# Designing a minibinder against a bacterial translation initiation inhibitor

The target is a bacterial translation initiation inhibitor.

Target sequence: MGIPTFMMFDAAPDACAPYSHVVESDGWLWITGQMPNYPDDHAKPLPDGIEAQTRNVMHNLEIVLGELGIGFGNVVQTRAFLTEFKRDYESFNGVYKSYFEPGKLPARTCIGVTALALDALVEVDFVARRP

Starting binder sequence: DRVDSAPALLELAAARAPIFGVDLDPSRFELLSDSADGNGRRARFYDPRERIRVTVTARRTRFRGRPAYRVAIEIEYADGVRRLTILFVFIPAR

A model of the two together, with the target as the first chain:
């Protein structure tokens, strides 16, 4: 039956953490939460502000999707975690929605949290489905 | 890191095994296959004691604007669980 495959990609950030970038079973893909850090320089400070950080998060997710041979159109669920929810929610949405086609927005949970690693403002994870 | 022989590919896989949370003992692995062409190399290995299969495939590509090998390390354990790591090894300037 659907024995899982656990995947790690050097092109994506966080190569040395206690998780897999992706777990696949039966064509379903659970994609680890991505933070707004830089994949080619782990010491580089995060960019200022929710819009730049959201772009970085979505870029890191795009790297993972590319390694899987799929795109944003294959994402069925997202979870978004904001440390400054009331301040940043609308600006986050503005950047976030630009990555998806109208009519193909994934199911989503978006909530406020106390803190994220690296003092990040945002983290996002995906569930995707192979075609 | 080196991708120019089957032993080099196995050493690369063993060096990355702690990321998976398990140890691979290169001394137990038997070579199943080793093929190479102008684009890279693929070698397959088997540990008969633990029944672990390792496939390492290196293919020429570009990464961050530089020539590199994209190396896929696939590990299959006795229970059928599989792990895949994709990494890049830059090709030195001549």
């Amino acid at each position: 039956m659907g024995i899982p495959t656990f995947m790690m990609f050097d092109a994506a950030p966080d190569a040395c953490a206690p998780y897999s970038h992706v777990v696949e079973s039966d064509g379903w893909l659970w994609i680890t939460g991505q933070m707004p850090n830089y994949p080619d320089d782990h010491a580089k400070p995060l960019p200022d502000g929710i819009e730049a950080q959201t772009r970085n998060v979505m870029h890191n997710l795009e790297i993972v999707l590319g390694e899987l041979g799929i795109g944003f159109g294959n994402v069925v669920q997202t979870r978004a975690f904001l440390t400054e929810f009331k301040r940043d929610y609308e600006s986050f949405n503005g950047v976030y929605k630009s990555y998806f086609e109208p009519g193909k927005l994934p199911a989503r949970t978006c909530i406020g949290v106390t803190a994220l690693a690296l003092d990040a403002l945002v983290e996002v994870d995906f569930v995707a489905r192979r075609p | 890191d080196r991708v120019d022989s089957a032993p080099a590919l196995l050493e690369l896989a063993a060096a990355r095994a702690p990321i998976f949370g398990v140890d691979l003992d290169p001394s137990r692995f038997e070579l199943l296959s080793d093929s190479a062409d102008g684009n890279g190399r693929r070698a397959r290995f088997y540990d008969p004691r633990e029944r672990i299969r390792v496939t390492v495939t290196a293919r020429r590509t570009r990464f961050r604007g530089r020539p590199a090998y994209r190396v896929a390390i696939e590990i299959e354990y006795a229970d059928g669980v599989r792990r895949l790591t994709i990494l890049f090894v830059f090709i030195p300037a001549r």

Nothing here was measured: all structures and binding effects come from computational prediction.

## The binder's fifth strand and its neighbours

Problem: Is the binder mutation R83→F deleterious to binding?

Solution: No; it is predicted to be highly advantageous. On the binder's fifth strand, R83 only grazes target F6, whereas F83 packs against it, probably because one aromatic ring suits another. Binder F20 also gains contact with F6, and binder T85 hydrogen-bonds to the target's M8 backbone. This candidate becomes the parent sequence.

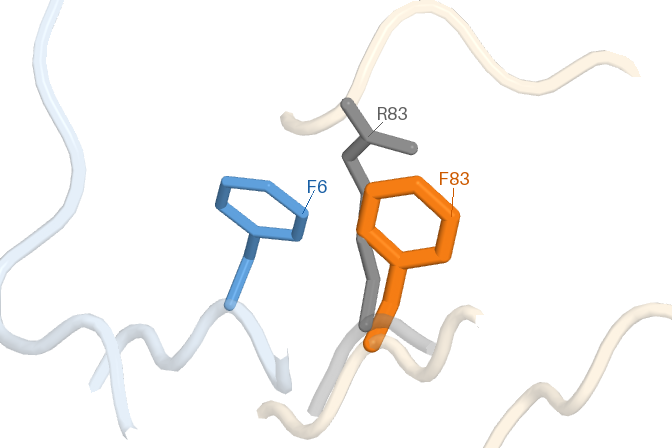
R83→F beside target F6, with the old side chain gray, the new one orange and target residues blue. Here and below, any dashes link polar atoms that lie close in one sampled model; the text goes by what most predictions agree on, which may be fewer bonds.

Problem: Is L84→E in the binder worth making?

Solution: Probably not; binding is predicted to fall sharply. Both residues form backbone hydrogen bonds with target F6 and M8, but glutamate trades leucine's packing on target M7 for contact with T5. A charge likely suits this nonpolar spot poorly.

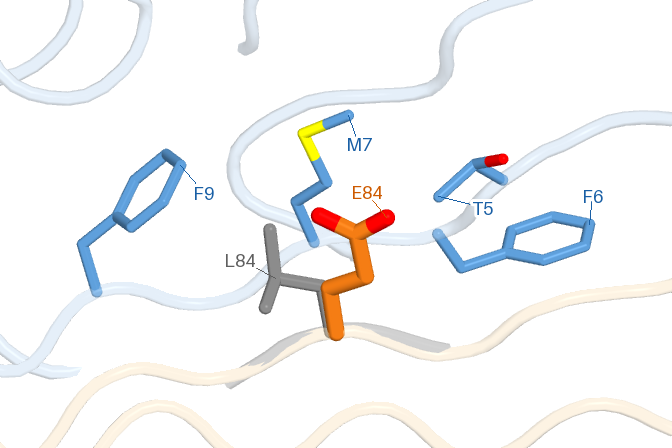
L84→E with target T5, F6, M7 and F9.

Problem: Is binder R53→Y a good or bad idea?

Solution: A good idea, as predicted affinity rises. Neither residue at this third-strand position touches the target steadily, and binder F20 loses its packing on target F6, so the contacts do not explain the gain. Y53 joins the parent sequence.

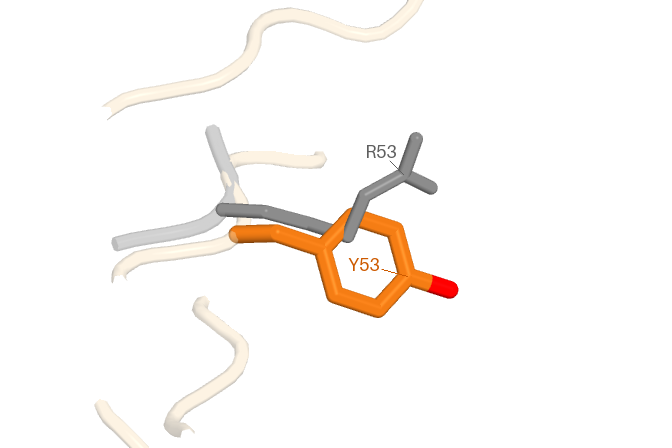
R53→Y, with no target residue near enough to draw.

Problem: Relative to the parent sequence, would binder R70→F be expected to raise or lower binding?

Solution: Lower it, most likely by a lot. R70, on the fourth strand, forms a salt bridge with E67 in a target helix. The uncharged phenylalanine cannot replace that bond and hardly reaches E67.

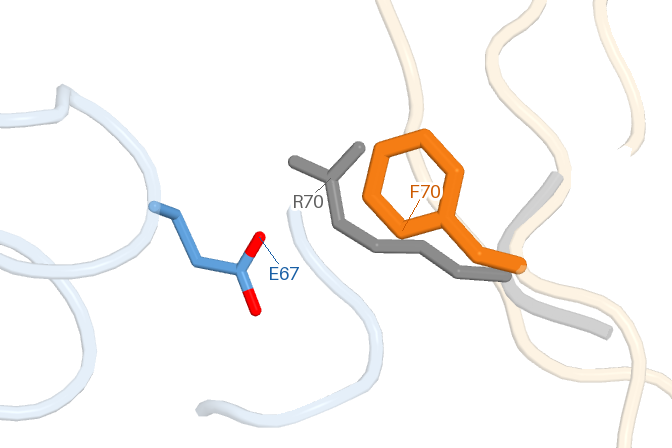
R70→F beside target E67.

Problem: Hypothetically, would F88→V make this binder worse or better?

Solution: Worse, by prediction. Further along the fifth strand, F88 brushes target A11 and E67. Valine loses these light contacts, and neither a new backbone hydrogen bond to target D10 nor binder F20's return to target F6 compensates. The position may need a larger side chain.

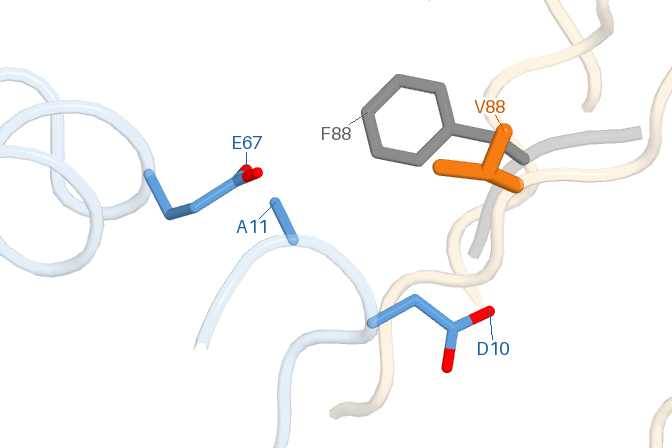
F88→V with target D10, A11 and E67.

Problem: What is the verdict on binder F83→Y?

Solution: Neutral, in the prediction. Tyrosine packs on target F6 just as phenylalanine does, suggesting that the ring matters and the hydroxyl adds little. The parent sequence keeps F83.

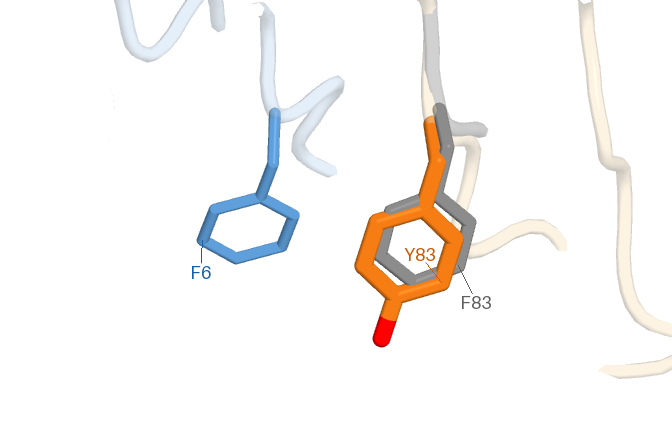
F83→Y beside target F6.

## Around the target's helix and loops

Problem: Is binder R70→L deleterious to binding?

Solution: Yes, it is predicted to be severely deleterious. The salt bridge to target E67 disappears, and leucine makes no lasting target contact. As with phenylalanine, a hydrophobic group appears to be a poor substitute for the positive charge.

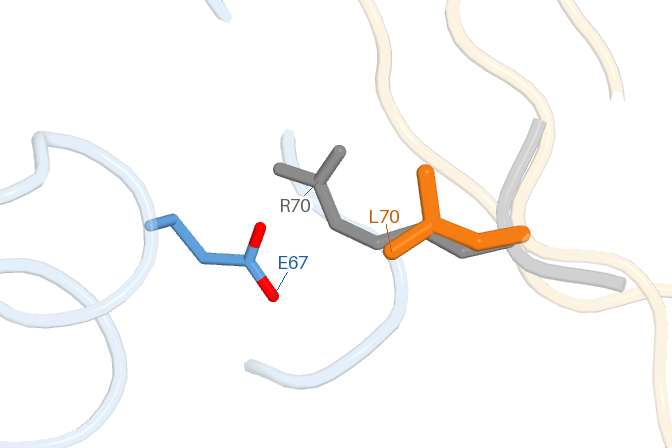
R70→L beside target E67.

Problem: Would R64→M be worth trying in the binder?

Solution: Probably not; a steep drop in binding is predicted. From a binder loop, R64 hydrogen-bonds to the backbone of target P39 and rests against D40. Methionine keeps the D40 contact, but its side chain cannot donate a hydrogen bond. Losing that bond, and the positive charge near an aspartate, plausibly accounts for the drop.

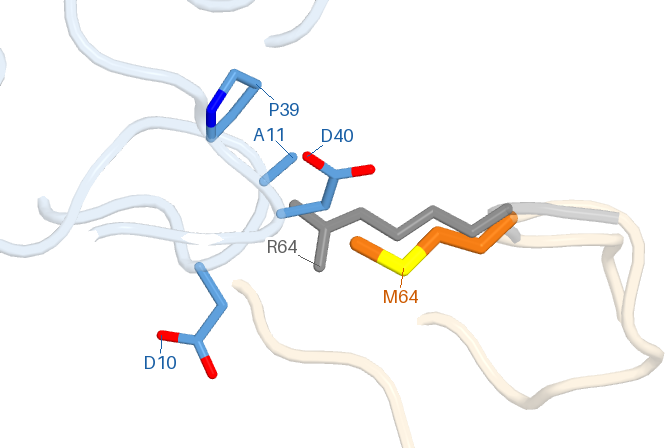
R64→M with target D10, A11, P39 and D40.

## Along the paired strands and beyond

Problem: Is binder L84→A a good or bad idea for binding?

Solution: A bad idea; modelled binding drops. Alanine preserves the backbone bonds to target F6 and M8 but loses the packing on M7. Since no charge is introduced, leucine's nonpolar bulk seems valuable in itself.

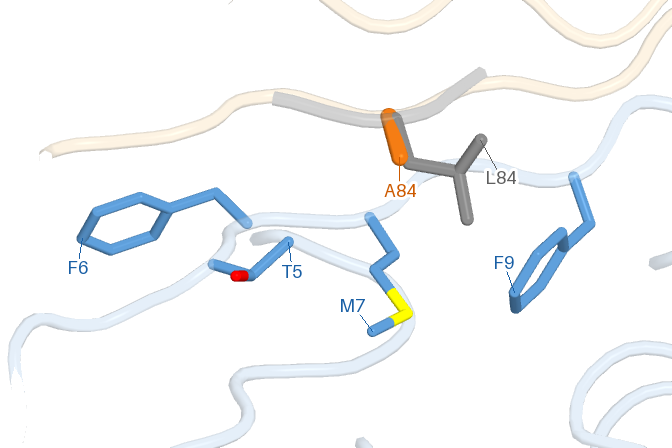
L84→A with target T5, F6, M7 and F9.

Problem: Would binder F88→Y be expected to raise or lower binding relative to the parent sequence?

Solution: Raise it, most likely. Where phenylalanine only skims target A11 and E67, tyrosine packs against E67 and hydrogen-bonds to it. Its hydroxyl presumably gives the carboxylate a partner while the ring supplies surface contact. The parent sequence now has F83, Y53 and Y88.

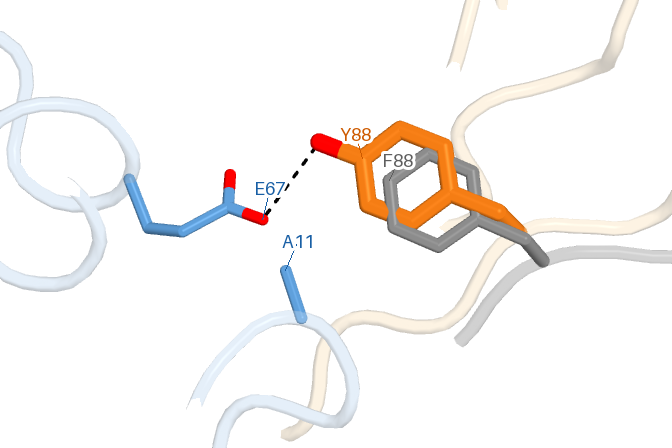
F88→Y with target A11 and E67.

Problem: Would V81→T make this binder worse or better?

Solution: Worse, according to the prediction. Early in the fifth strand, V81 lightly touches target I3, P4 and F6, while threonine reaches only I3 and P4. Binder F83 gains packing on target M8 as binder F20 loses it. A hydroxyl may be unwelcome in this nonpolar patch.

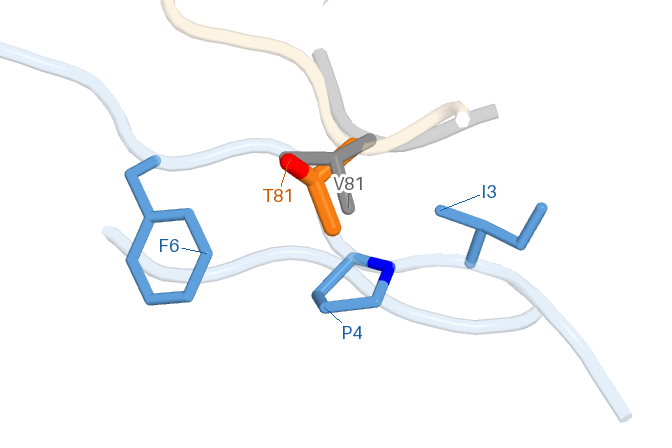
V81→T with target I3, P4 and F6.

Problem: What is the verdict on binder D34→Q?

Solution: Neutral, as computed. Neither side chain at this first-strand position makes steady contact with the target, which probably explains why removing the charge matters little. D34 stays.

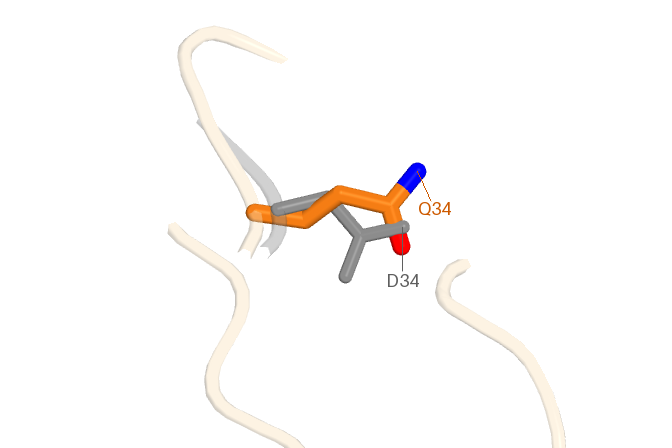
D34→Q, with no target residue within drawing range.

Problem: Is binder Y88→R deleterious to binding?

Solution: Yes, strongly so in the prediction. Arginine forms a salt bridge with target E67 in place of tyrosine's hydrogen bond and packing. Meanwhile, binder R16 loses its salt bridge to target D10, and binder I86 its packing on E67. The new charge pair apparently cannot make up for these losses.

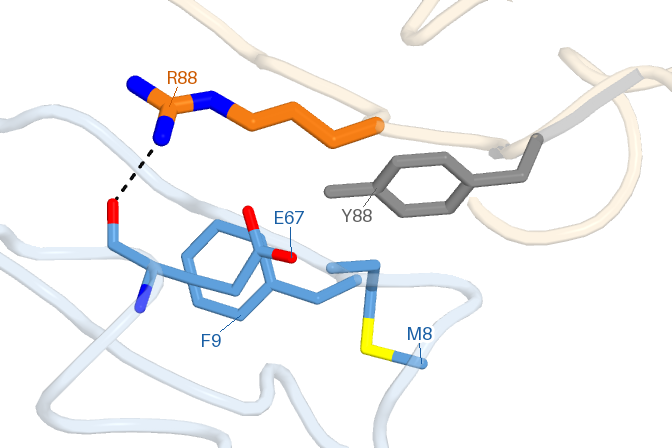
Y88→R with target M8, F9 and E67, the old binder overlaid on the new pose.

Problem: Is R70→D in the binder worth making?

Solution: Probably not; binding is predicted to fall. In the current parent sequence, R70 forms both a salt bridge with target E67 and a hydrogen bond to its backbone. Aspartate loses both and puts like charges close together. All three replacements tried here remove the positive charge, the likely common cause of their predicted losses.

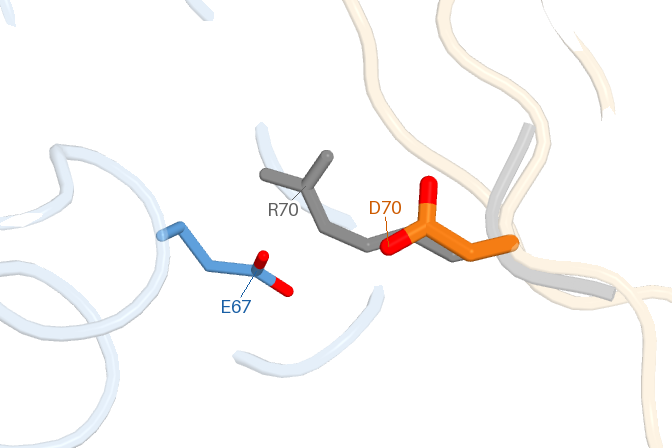
R70→D beside target E67.

Problem: Is binder F83→M a good or bad idea?

Solution: A bad idea, with lower predicted affinity. Packing on target F6 gives way to glancing contacts with T5 and F6, and binder I86 stops packing on target E67. Given the results with tyrosine and arginine, the position seems to prefer an aromatic ring to a flexible chain.

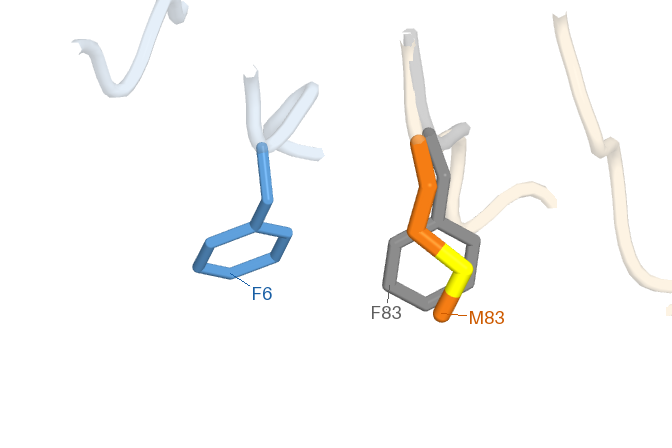
F83→M beside target F6.

Problem: Compared with the parent sequence, would binder I86→F be expected to raise or lower binding?

Solution: Lower it, most likely. Both fifth-strand residues make backbone hydrogen bonds with target M8 and D10 and pack on F9 and E67. Binder F20 even gains packing on target M7, and binder R82 a hydrogen bond to target T5. The contacts leave the decline unexplained, though β-branched isoleucine may fit the strand better.

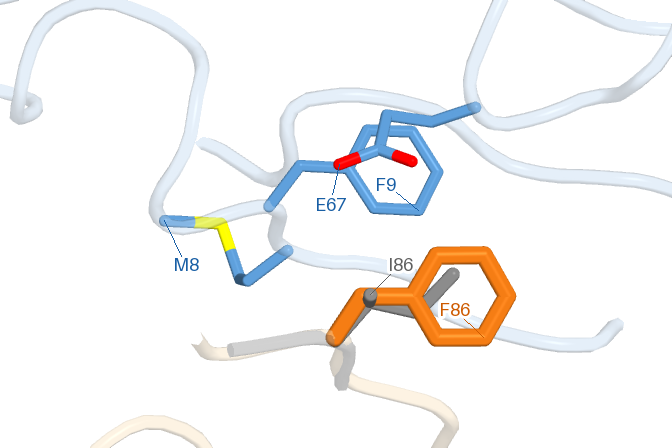
I86→F with target M8, F9 and E67.

Problem: Hypothetically, would L84→Q make this binder worse or better?

Solution: Worse, as modelled. Glutamine retains the backbone bonds to target F6 and M8 but, like alanine and glutamate, gives up packing on M7. Length alone seems insufficient when the side chain ends in a polar group.

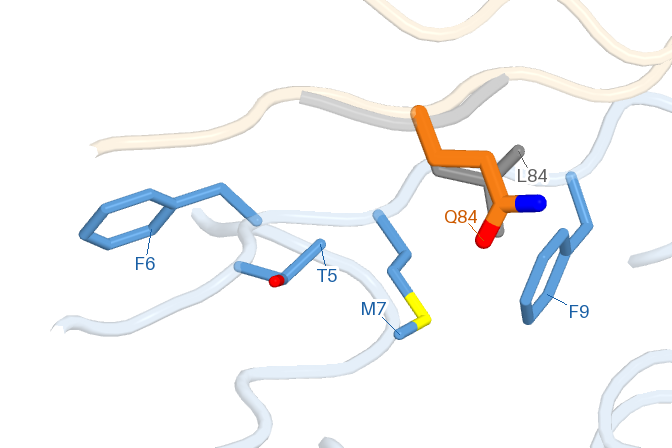
L84→Q with target T5, F6, M7 and F9.

Problem: What is the verdict on binder V81→A?

Solution: Detrimental, by prediction. Like threonine, alanine still brushes target I3 and P4 but loses F6. Binder F83 gains packing on target M8, while binder I19 and F20 lose theirs and binder I86 leaves target E67. Valine's combination of size and nonpolar character may help seat this end of the strand.

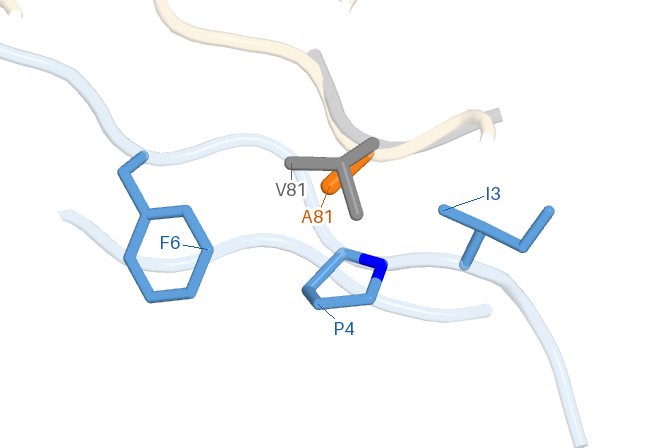
V81→A with target I3, P4 and F6.

## What the target wants from a binder

The best design carries R53→Y/R83→F/F88→Y. It is predicted to bind far better than the starting design, and its interface is modelled with confidence.

Final binder sequence: DRVDSAPALLELAAARAPIFGVDLDPSRFELLSDSADGNGRRARFYDPRERIYVTVTARRTRFRGRPAYRVAIEIEYADGVRFLTILYVFIPAR

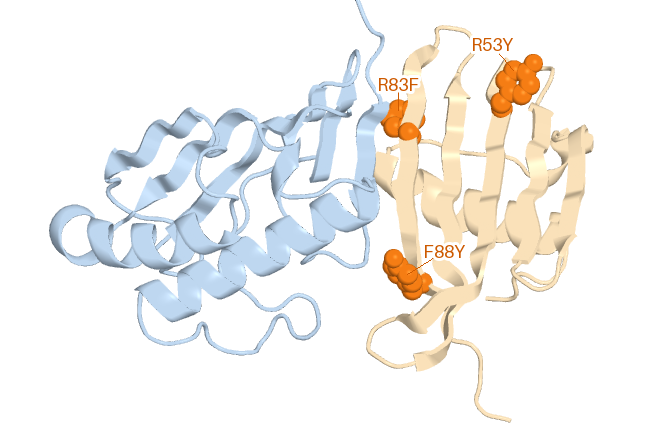
The final complex, with the target pale blue, the binder pale orange and side chains that differ from the start as orange spheres.

The predictions favor a binder strand that pairs, through the backbones of R82, L84 and I86, with the target stretch from P4 to D10. Along it, they favor valine at binder position 81, an aromatic ring at 83 against target F6, leucine at 84 against target M7 and isoleucine at 86 against target F9 and E67. From the binder's helix, I19 and F20 cover target M8, and R16 pairs with target D10.

Around this core, they favor specific polar partners: binder R70 and Y88 for target E67, and binder R64 for the target's P39 backbone. Binder Y53 is also favored, for reasons the contacts do not reveal.

They disfavor replacing R64 or R70 with the uncharged or acidic residues tried, putting small or polar residues at 81 or 84, and using methionine at 83, phenylalanine at 86, or valine or arginine at 88. An added contact, even a salt bridge, is not enough by itself to improve predicted binding.